Designing a minibinder against a CheW-like protein

Our target is a CheW-like domain-containing protein from Gammaproteobacteria: MRQFVTFYLGGDRYAIDILLSKEIGKIHDLTPVPEAPTYIVGLMNLRGQILTVVNLQCFLEQNSETMFEEKKLIILKTESELKNRRILTDVESMVKDPLAIIVDKMGDILNVEPEEILPPPSHLTGAKREFVSGVIQLEHQLIIVLEINQLVRRCLQVETTVK

We start from this 80-residue minibinder: MEEEEITEEELIERIKEKLKSIKKLSKLLIQIIKKAMKEGKTKEESKKFLSEQRFNLALILDSIAKMLEKIIELIEKMEQ

This is the structural model for those sequences.
Amino acid sequence: MRQFVTFYLGGDRYAIDILLSKEIGKIHDLTPVPEAPTYIVGLMNLRGQILTVVNLQCFLEQNSETMFEEKKLIILKTESELKNRRILTDVESMVKDPLAIIVDKMGDILNVEPEEILPPPSHLTGAKREFVSGVIQLEHQLIIVLEINQLVRRCLQVETTVK
Amino acid sequence: MEEEEITEEELIERIKEKLKSIKKLSKLLIQIIKKAMKEGKTKEESKKFLSEQRFNLALILDSIAKMLEKIIELIEKMEQ
């Protein structure tokens, strides 16, 4: 049984492994970072911890009409938090830095058997294919399973590629 | 007609906007450092905290550096 946090971005529904999610929040006290890559929305102070807030729309080729203040944040667990909880995952590229993903709205949590996760569609091309690990077909809705750590690494790659 | 039509007043306003942004980012930088040096943390705990903020620290410093370069460019325009 696999559990997923689901969310909407640009009219499509996406899923990430629930074990990688720490909490759901709202934008609060966001500080813009001029001259940063455009997918860096800004920095947010959450209870004394400074989070990098990123927008995945450009990597997923999505456009959103949701009002900024209505958007939600998925705060991801760090590598340290996963190790402290003894969560057994094969995600070797876990995020070390505190990070949040901005999304249009949350969907319901999804529970599926591993067999219900299908391969990515063959027509999915380019960078989009790199970040999609599978799909889940519900009665009238296709849910796209993301390789969220690969996406996040792309967002933070500036420091890792230099060194 | 002033072909330098970015008046000295307008150039100063653009500099003020960048200084305001630098101030906000400097406050965040100070918050990160204060949290790392919070009373009761061991040296290892402080180092770990800073290492987990490395990307944000680099992002802040890079943004400030680029804004300072732009401020210098604006000052050079005023010296025309």

The site combines a target loop, Thr31 to Glu35, with strands bearing Leu43, Ile50 and Thr52, and nearby Asp97. The binder's first helix lays Leu28 and Ile32 against target Ile50. Its second helix sets Phe55 among target Ile40, Thr52 and Leu156, hydrogen-bonds to a strand through Gln53 and Asn56, and continues along the loop.

Every structure and every effect on binding here is computed, and none is measured. Each variant is compared with the parent sequence, the best design so far, and its substitutions carry forward only if it ranks better.

1. L28F/K35E/Q53E/K70S ranks worse than the parent sequence. On the first helix, Phe28 meets the same target residues as leucine: Thr31, Leu43 and Ile50. On the second, Glu53 gives up the hydrogen bond to the target's Ile50 backbone, and Ser70 lets go of target Glu35. Those losses may outweigh new contacts made by binder Leu25 and Gln31.

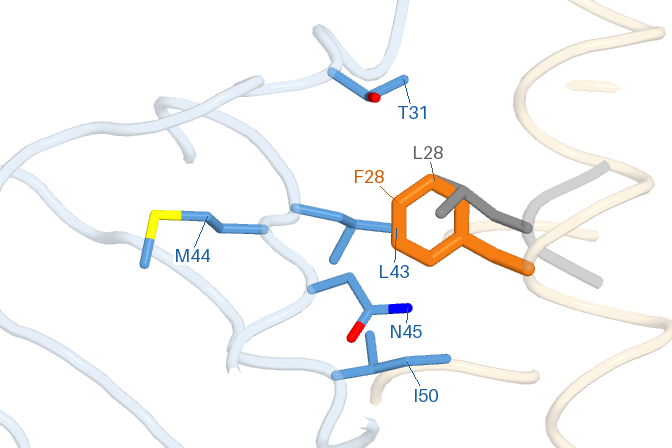
L28F beside target Thr31, Leu43 and Ile50, with the old side chain gray, the new one orange and target residues blue. Throughout, dashed lines are the polar contacts of just the one model drawn; the description keeps to bonds found in a majority of the models.

2. K24E/S51E/A58L/D62N is predicted to weaken binding greatly. Binder position 24 loses its contact with target Thr31, and binder Phe55 comes away from target Ile40. Glu51 puts an acid near the target's Asp97, which may be unfavorable, while positions 58 and 62 have no lasting contact before or after.

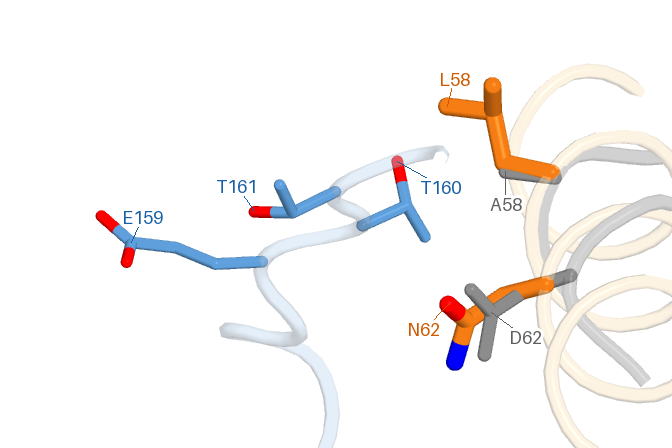
D62N and A58L with target Glu159, Thr160 and Thr161.

3. S21Q/M37K/N56S/K77L ranks about level, so the parent sequence stays. Ser56 loses asparagine's hydrogen bonds to target Ile50 and Thr52, but its backbone bonds to target Asp97. Gln21 settles against target Pro34, and positions 37 and 77 lie outside the interface. A small polar residue seems acceptable at 56, at least in this company.

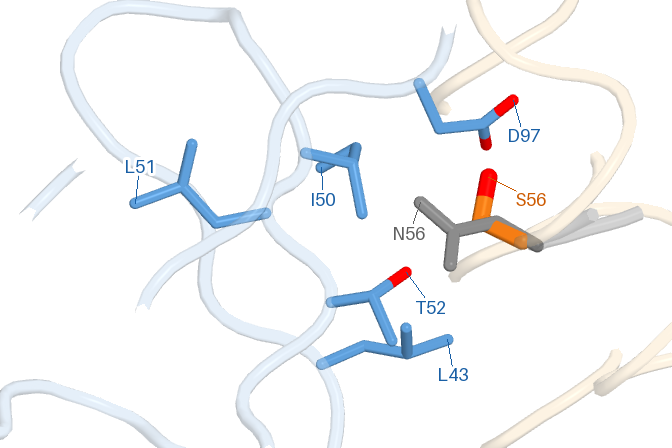
N56S among target Leu43, Ile50, Thr52 and Asp97.

4. S21L/A58N/K66R/K70P underperforms in silico. Leu21 now rests on target Pro32 and Pro34, Asn58 reaches Thr160, and Arg66 stays with Glu35. But Pro70 loses that glutamate. Proline removes a complementary charge and tends to disrupt a helix, either of which could offset the added contacts.

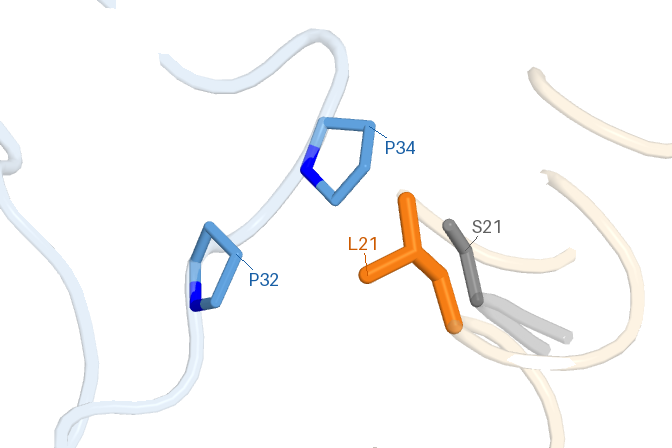
S21L next to target Pro32 and Pro34.

5. S21N/K24G/R54Q/F55R ranks far worse, and the binder can no longer be placed reliably, so we can reason only from the old contacts. Arg55 brings a charge where phenylalanine lies against hydrophobic target Ile40 and Leu156. Gly24 removes the side chain touching target Thr31 and may loosen the first helix.

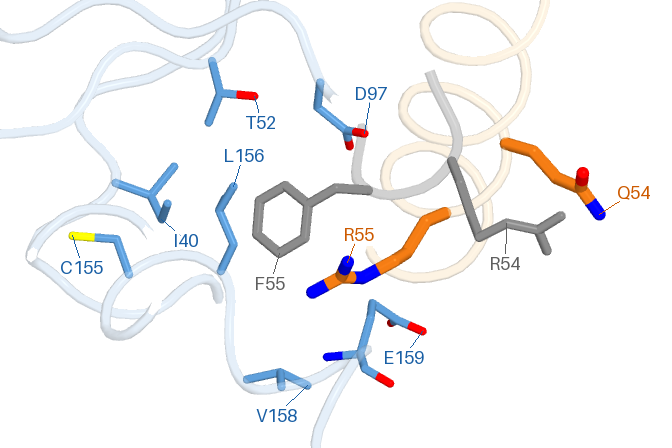
F55R and R54Q overlaid on the parent's pose, with target Ile40, Thr52, Asp97 and Leu156.

6. K35T/Q53F/F55M/S63K is far inferior by the score, with no dependable binding geometry. In the parent sequence, Gln53 and Ser63 hydrogen-bond to the target backbone at Ile50 and Pro34. Phenylalanine's side chain cannot make the first bond, and lysine is probably too long for the second. Met55 also trades a rigid ring for a flexible chain.

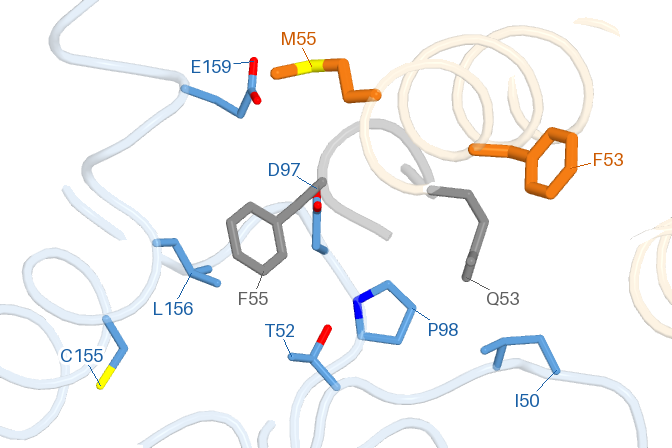
F55M and Q53F overlaid on the parent's pose, with target Ile50, Thr52, Asp97 and Leu156.

7. L28F/I32T/E52L/A58V is expected to reduce affinity sharply. The modelled complex is uncertain. Thr32 would offer target Ile50 less hydrophobic surface than isoleucine does, and Leu52 replaces a glutamate that skirts a largely polar patch around target Ser80, Lys96 and Asp97. Both are plausible costs, as is the bulk of Phe28.

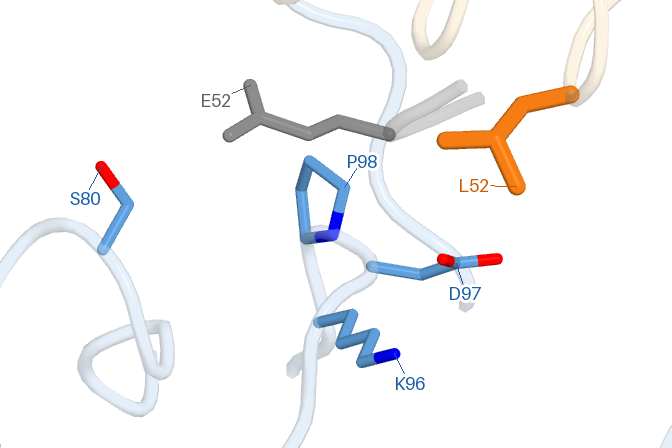
E52L overlaid on the parent's pose, with target Ser80, Lys96, Asp97 and Pro98.

8. K24R/L28A/N56Q/L59W underperforms by a wide margin in silico, leaving the binder's position unresolved. Ala28 removes most of the side chain covering target Leu43 and Ile50. Meanwhile, Gln56 lengthens a hydrogen-bonding residue and Trp59 enlarges the one against target Val33. Shrinking one helix's face while swelling the other's may spoil the fit.

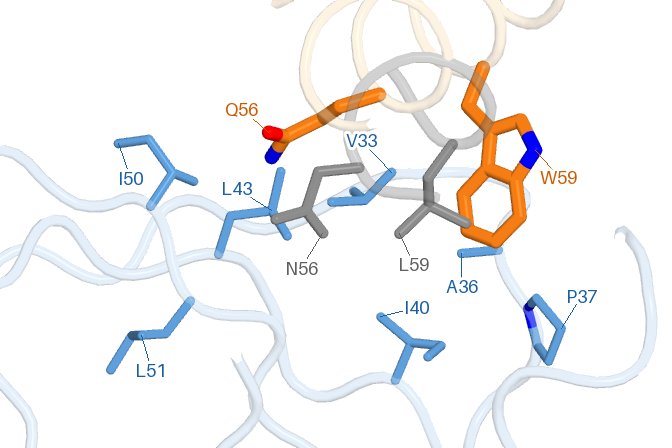
N56Q and L59W overlaid on the parent's pose, with target Val33, Ile40, Leu43 and Ile50.

9. With E52R/F55I/N56H/L59I, binding is predicted to weaken greatly, and no trustworthy arrangement emerges. All four substitutions sit together on the second helix. The isoleucines remain hydrophobic but branch near the backbone, so they may fit poorly against target Leu156 and Val33. His56 may be too bulky to reproduce asparagine's bonds to the target strand.

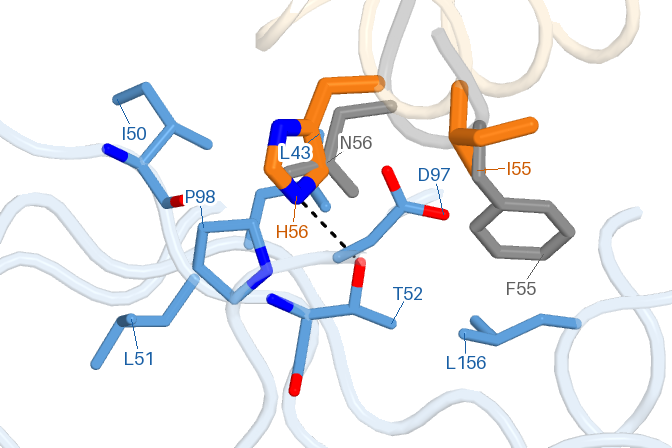
N56H and F55I with target Ile50, Thr52, Asp97 and Leu156.

10. L25K/E52P/Q53E/N56P ranks far worse and yields no reliable placement. Prolines a turn apart probably distort the second helix just where it bonds to target Ile50 and Thr52. On the first helix, Lys25 adds a charge beside the target's nonpolar Pro32, Val33 and Pro34.

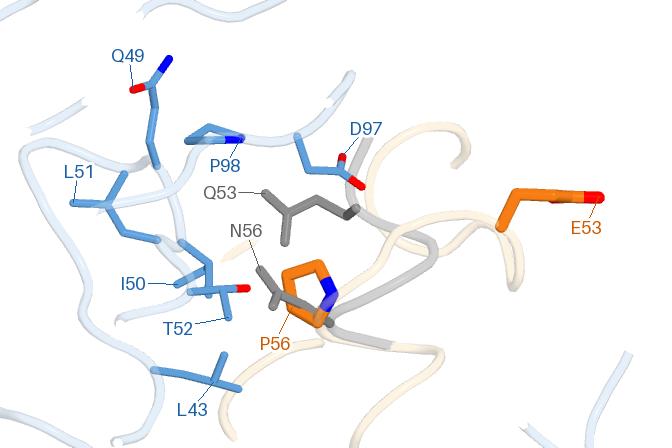
N56P and Q53E with target Ile50, Thr52 and Asp97.

11. K48N/F55L/K66R/K70E is inferior by the score. Asn48 loses the hydrogen bond to target Ser80. Leu55 keeps target Thr52 and Leu156 but not Ile40, which binder Leu59 takes up in place of Val33. Glu70 sits close to target Glu35, and repulsion between the acids is a likely contributor.

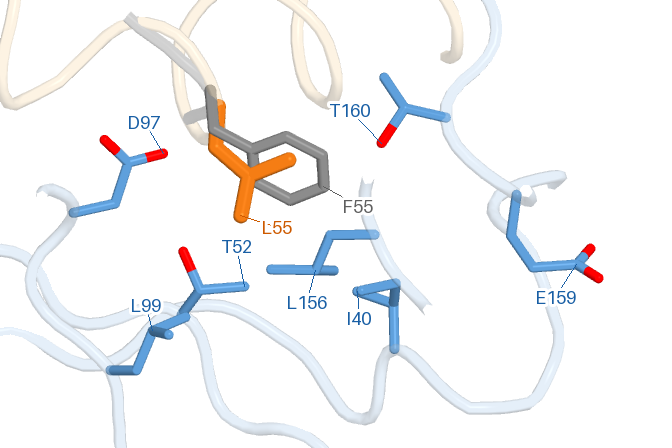
F55L among target Ile40, Thr52, Asp97 and Leu156.

12. I32M/K35Y/Q53R/R54I is expected to reduce affinity substantially, and the docking becomes ambiguous. In the parent sequence, Ile32 touches the side chain of target Ile50 while Gln53 bonds to its backbone. The longer methionine and arginine may crowd that spot. Positions 35 and 54 have only glancing contacts to lose.

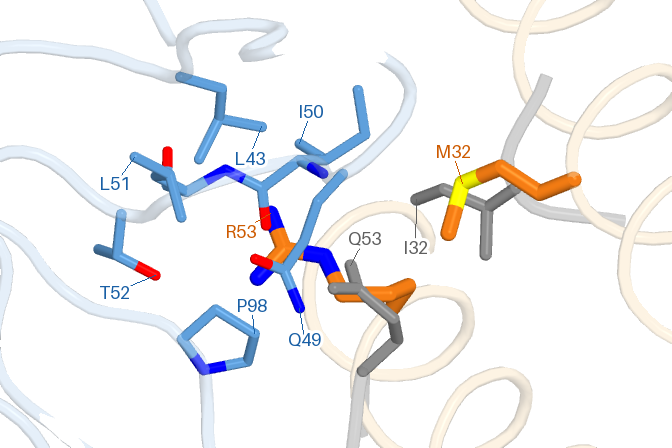
Q53R and I32M overlaid on the parent's pose, with target Gln49, Ile50 and Pro98.

13. L25F/I32L/E52D/A58I ranks far worse, again without a credible complex. These substitutions largely preserve chemical character, and only Ile32, against target Ile50, has a firm contact beforehand. Phe25 might crowd the target loop around Val33, but the contacts do not explain so large a drop.

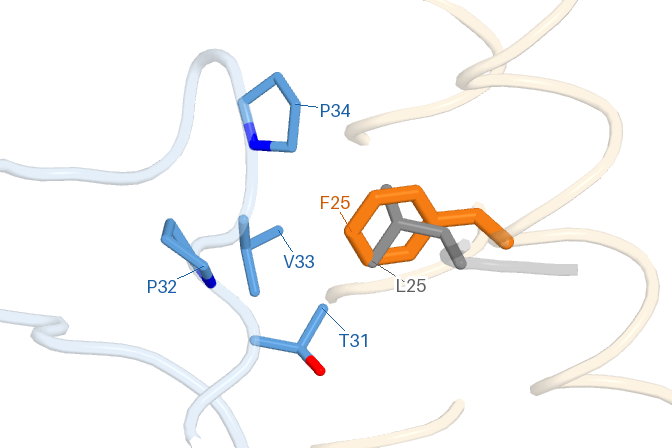
L25F beside target Thr31, Pro32, Val33 and Pro34.

14. Q53F/N56Q/M67L/E79M underperforms heavily in silico, and its orientation on the target is unclear. It replaces binder Gln53 and Asn56, the side chains that bond to the target's Ile50 backbone. Gln56 retains an amide, but an extra carbon may carry it out of position. The effects of Leu67, near target Pro34, and outlying Met79 cannot be separated.

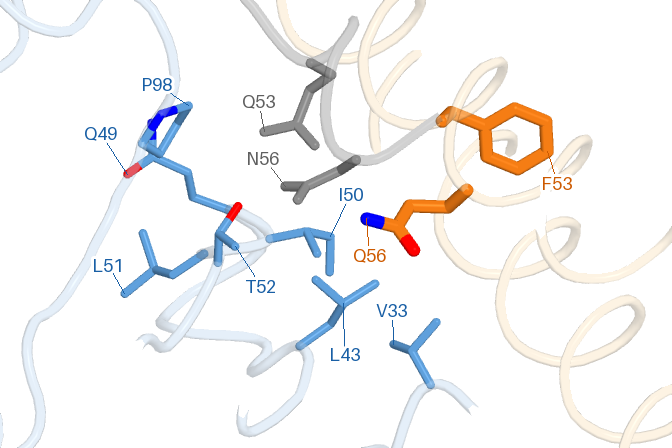
N56Q and Q53F overlaid on the parent's pose, with target Leu43, Ile50 and Thr52.

15. K35H/K48T/N56L/K66Y is far inferior by the score. Leu56 lies against target Leu43 and Ile50, but the hydrogen bonds from binder positions 48, 53 and 56 vanish. Tyr66 spreads over target Pro34 and Glu35, while binder Lys70 leaves Glu35 and Phe55 leaves Thr52. The added contacts apparently cannot make up for the lost polar ones.

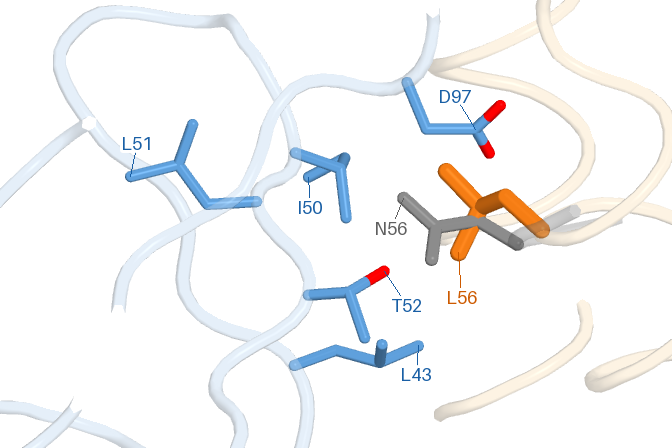
N56L with target Leu43, Ile50, Thr52 and Asp97.

16. L28Y/Q31M/N56D/M67N is predicted to weaken binding severely, with no well-defined complex. Tyr28 may be too large for the space by target Thr31, Leu43 and Ile50. Asp56 keeps asparagine's shape, but its side chain cannot donate a hydrogen bond, and it brings negative charge near target Asp97. The starting design remains the parent sequence.

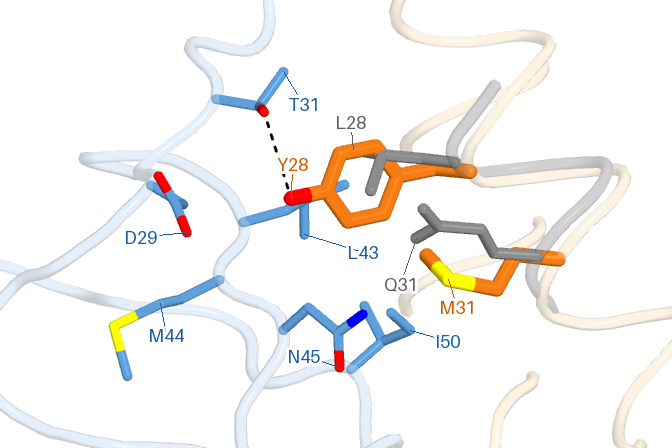
L28Y and Q31M with target Thr31, Leu43, Asn45 and Ile50.

17. L28N/Q31I/Q53N/M67Q ranks better and becomes the parent sequence. Asn28, close to leucine in size, keeps target Leu43 and Ile50 and adds a hydrogen bond to target Thr31. Binder Ile31 rests on target Ile50, which glutamine only grazes. Asn53 loses its bond to the target backbone, while Gln67 stays on target Pro34. Binder Leu25, Phe55 and Leu59 gain contacts with target Val33, Asp97 and Ile40, respectively. A better-matched first helix is a reasonable explanation, though no substitution is tested alone.

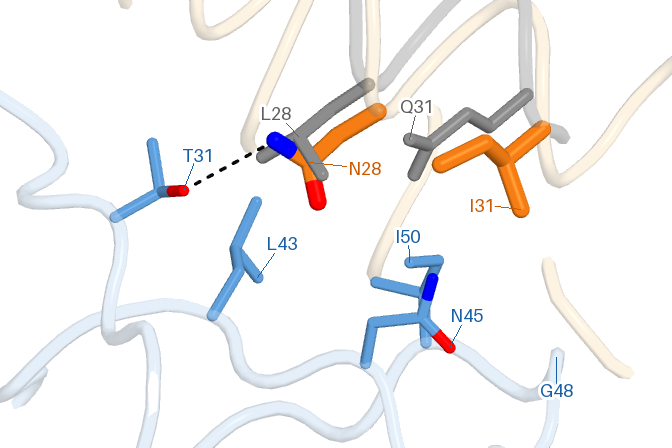
L28N and Q31I with target Thr31, Leu43, Asn45 and Ile50.

18. K24E/K35N/N56T/E79L outperforms the new parent sequence in silico and is kept. Asn35 hydrogen-bonds to the backbone of target Gly48, which lysine merely brushes. Thr56 gives up the bond to target Ile50, keeps Thr52 and adds a side-chain bond to Asp97, as suits a hydroxyl that can both donate and accept. Binder Phe55 no longer lies against Asp97, but binder Asp62 engages target Thr160 and the Thr161 backbone. Position 24 stays marginal and 79 stays clear of the target, so the new polar contacts are the likelier source of the gain.

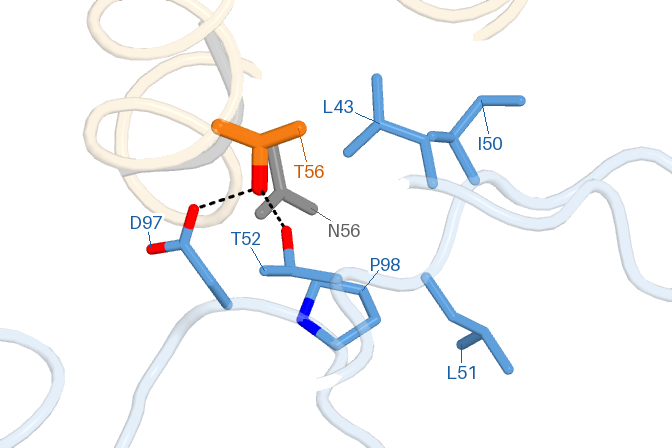
N56T among target Ile50, Thr52, Asp97 and Pro98.

The best design combines L28N/Q31I/Q53N/M67Q with K24E/K35N/N56T/E79L. It ranks far better than the start, and its interface is predicted with confidence. Here is its sequence: MEEEEITEEELIERIKEKLKSIKELSKNLIIIIKNAMKEGKTKEESKKFLSENRFTLALILDSIAKQLEKIIELIEKMLQ

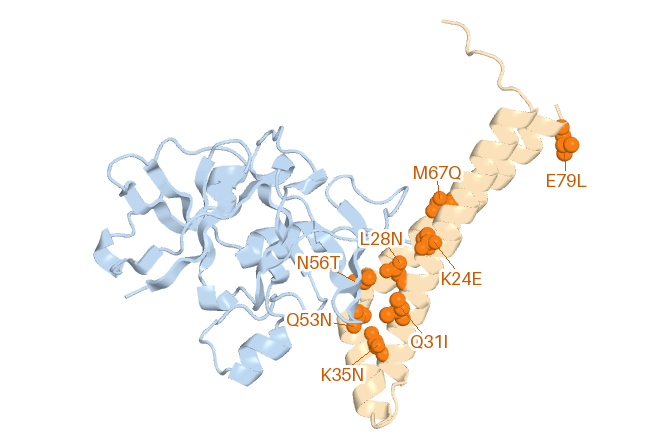
The whole final complex, with the target pale blue, the binder pale orange and side chains that differ from the start as orange spheres.

So what does this target want? Because substitutions come in groups, each preference is an inference. The predictions favor a hydrophobic center: binder Phe55 against target Ile40 and Leu156, Leu25 and Leu59 against Val33, Ile60 against Leu43, and Ile31 and Ile32 against Ile50.

Around that center, they favor short polar side chains: binder Asn28 for target Thr31, Asn35 for the Gly48 backbone, Thr56 for Thr52 and Asp97, Asp62 for the Thr161 backbone, and Ser63 for the Pro34 backbone. Binder Lys66 and Lys70 supply positive charge beside target Glu35, and binder Glu52 pairs its backbone with that of target Asp97.

The predictions disfavor aromatic rings at binder position 28, larger, acidic or nonpolar residues at 56, and prolines in the second helix. Every variant that replaces binder Leu25, Ile32, Glu52, Phe55, Leu59 or Lys70 ranks worse, even when the replacement is chemically similar. The approach they favor is to preserve those residues and fit compact side chains to the target groups around them.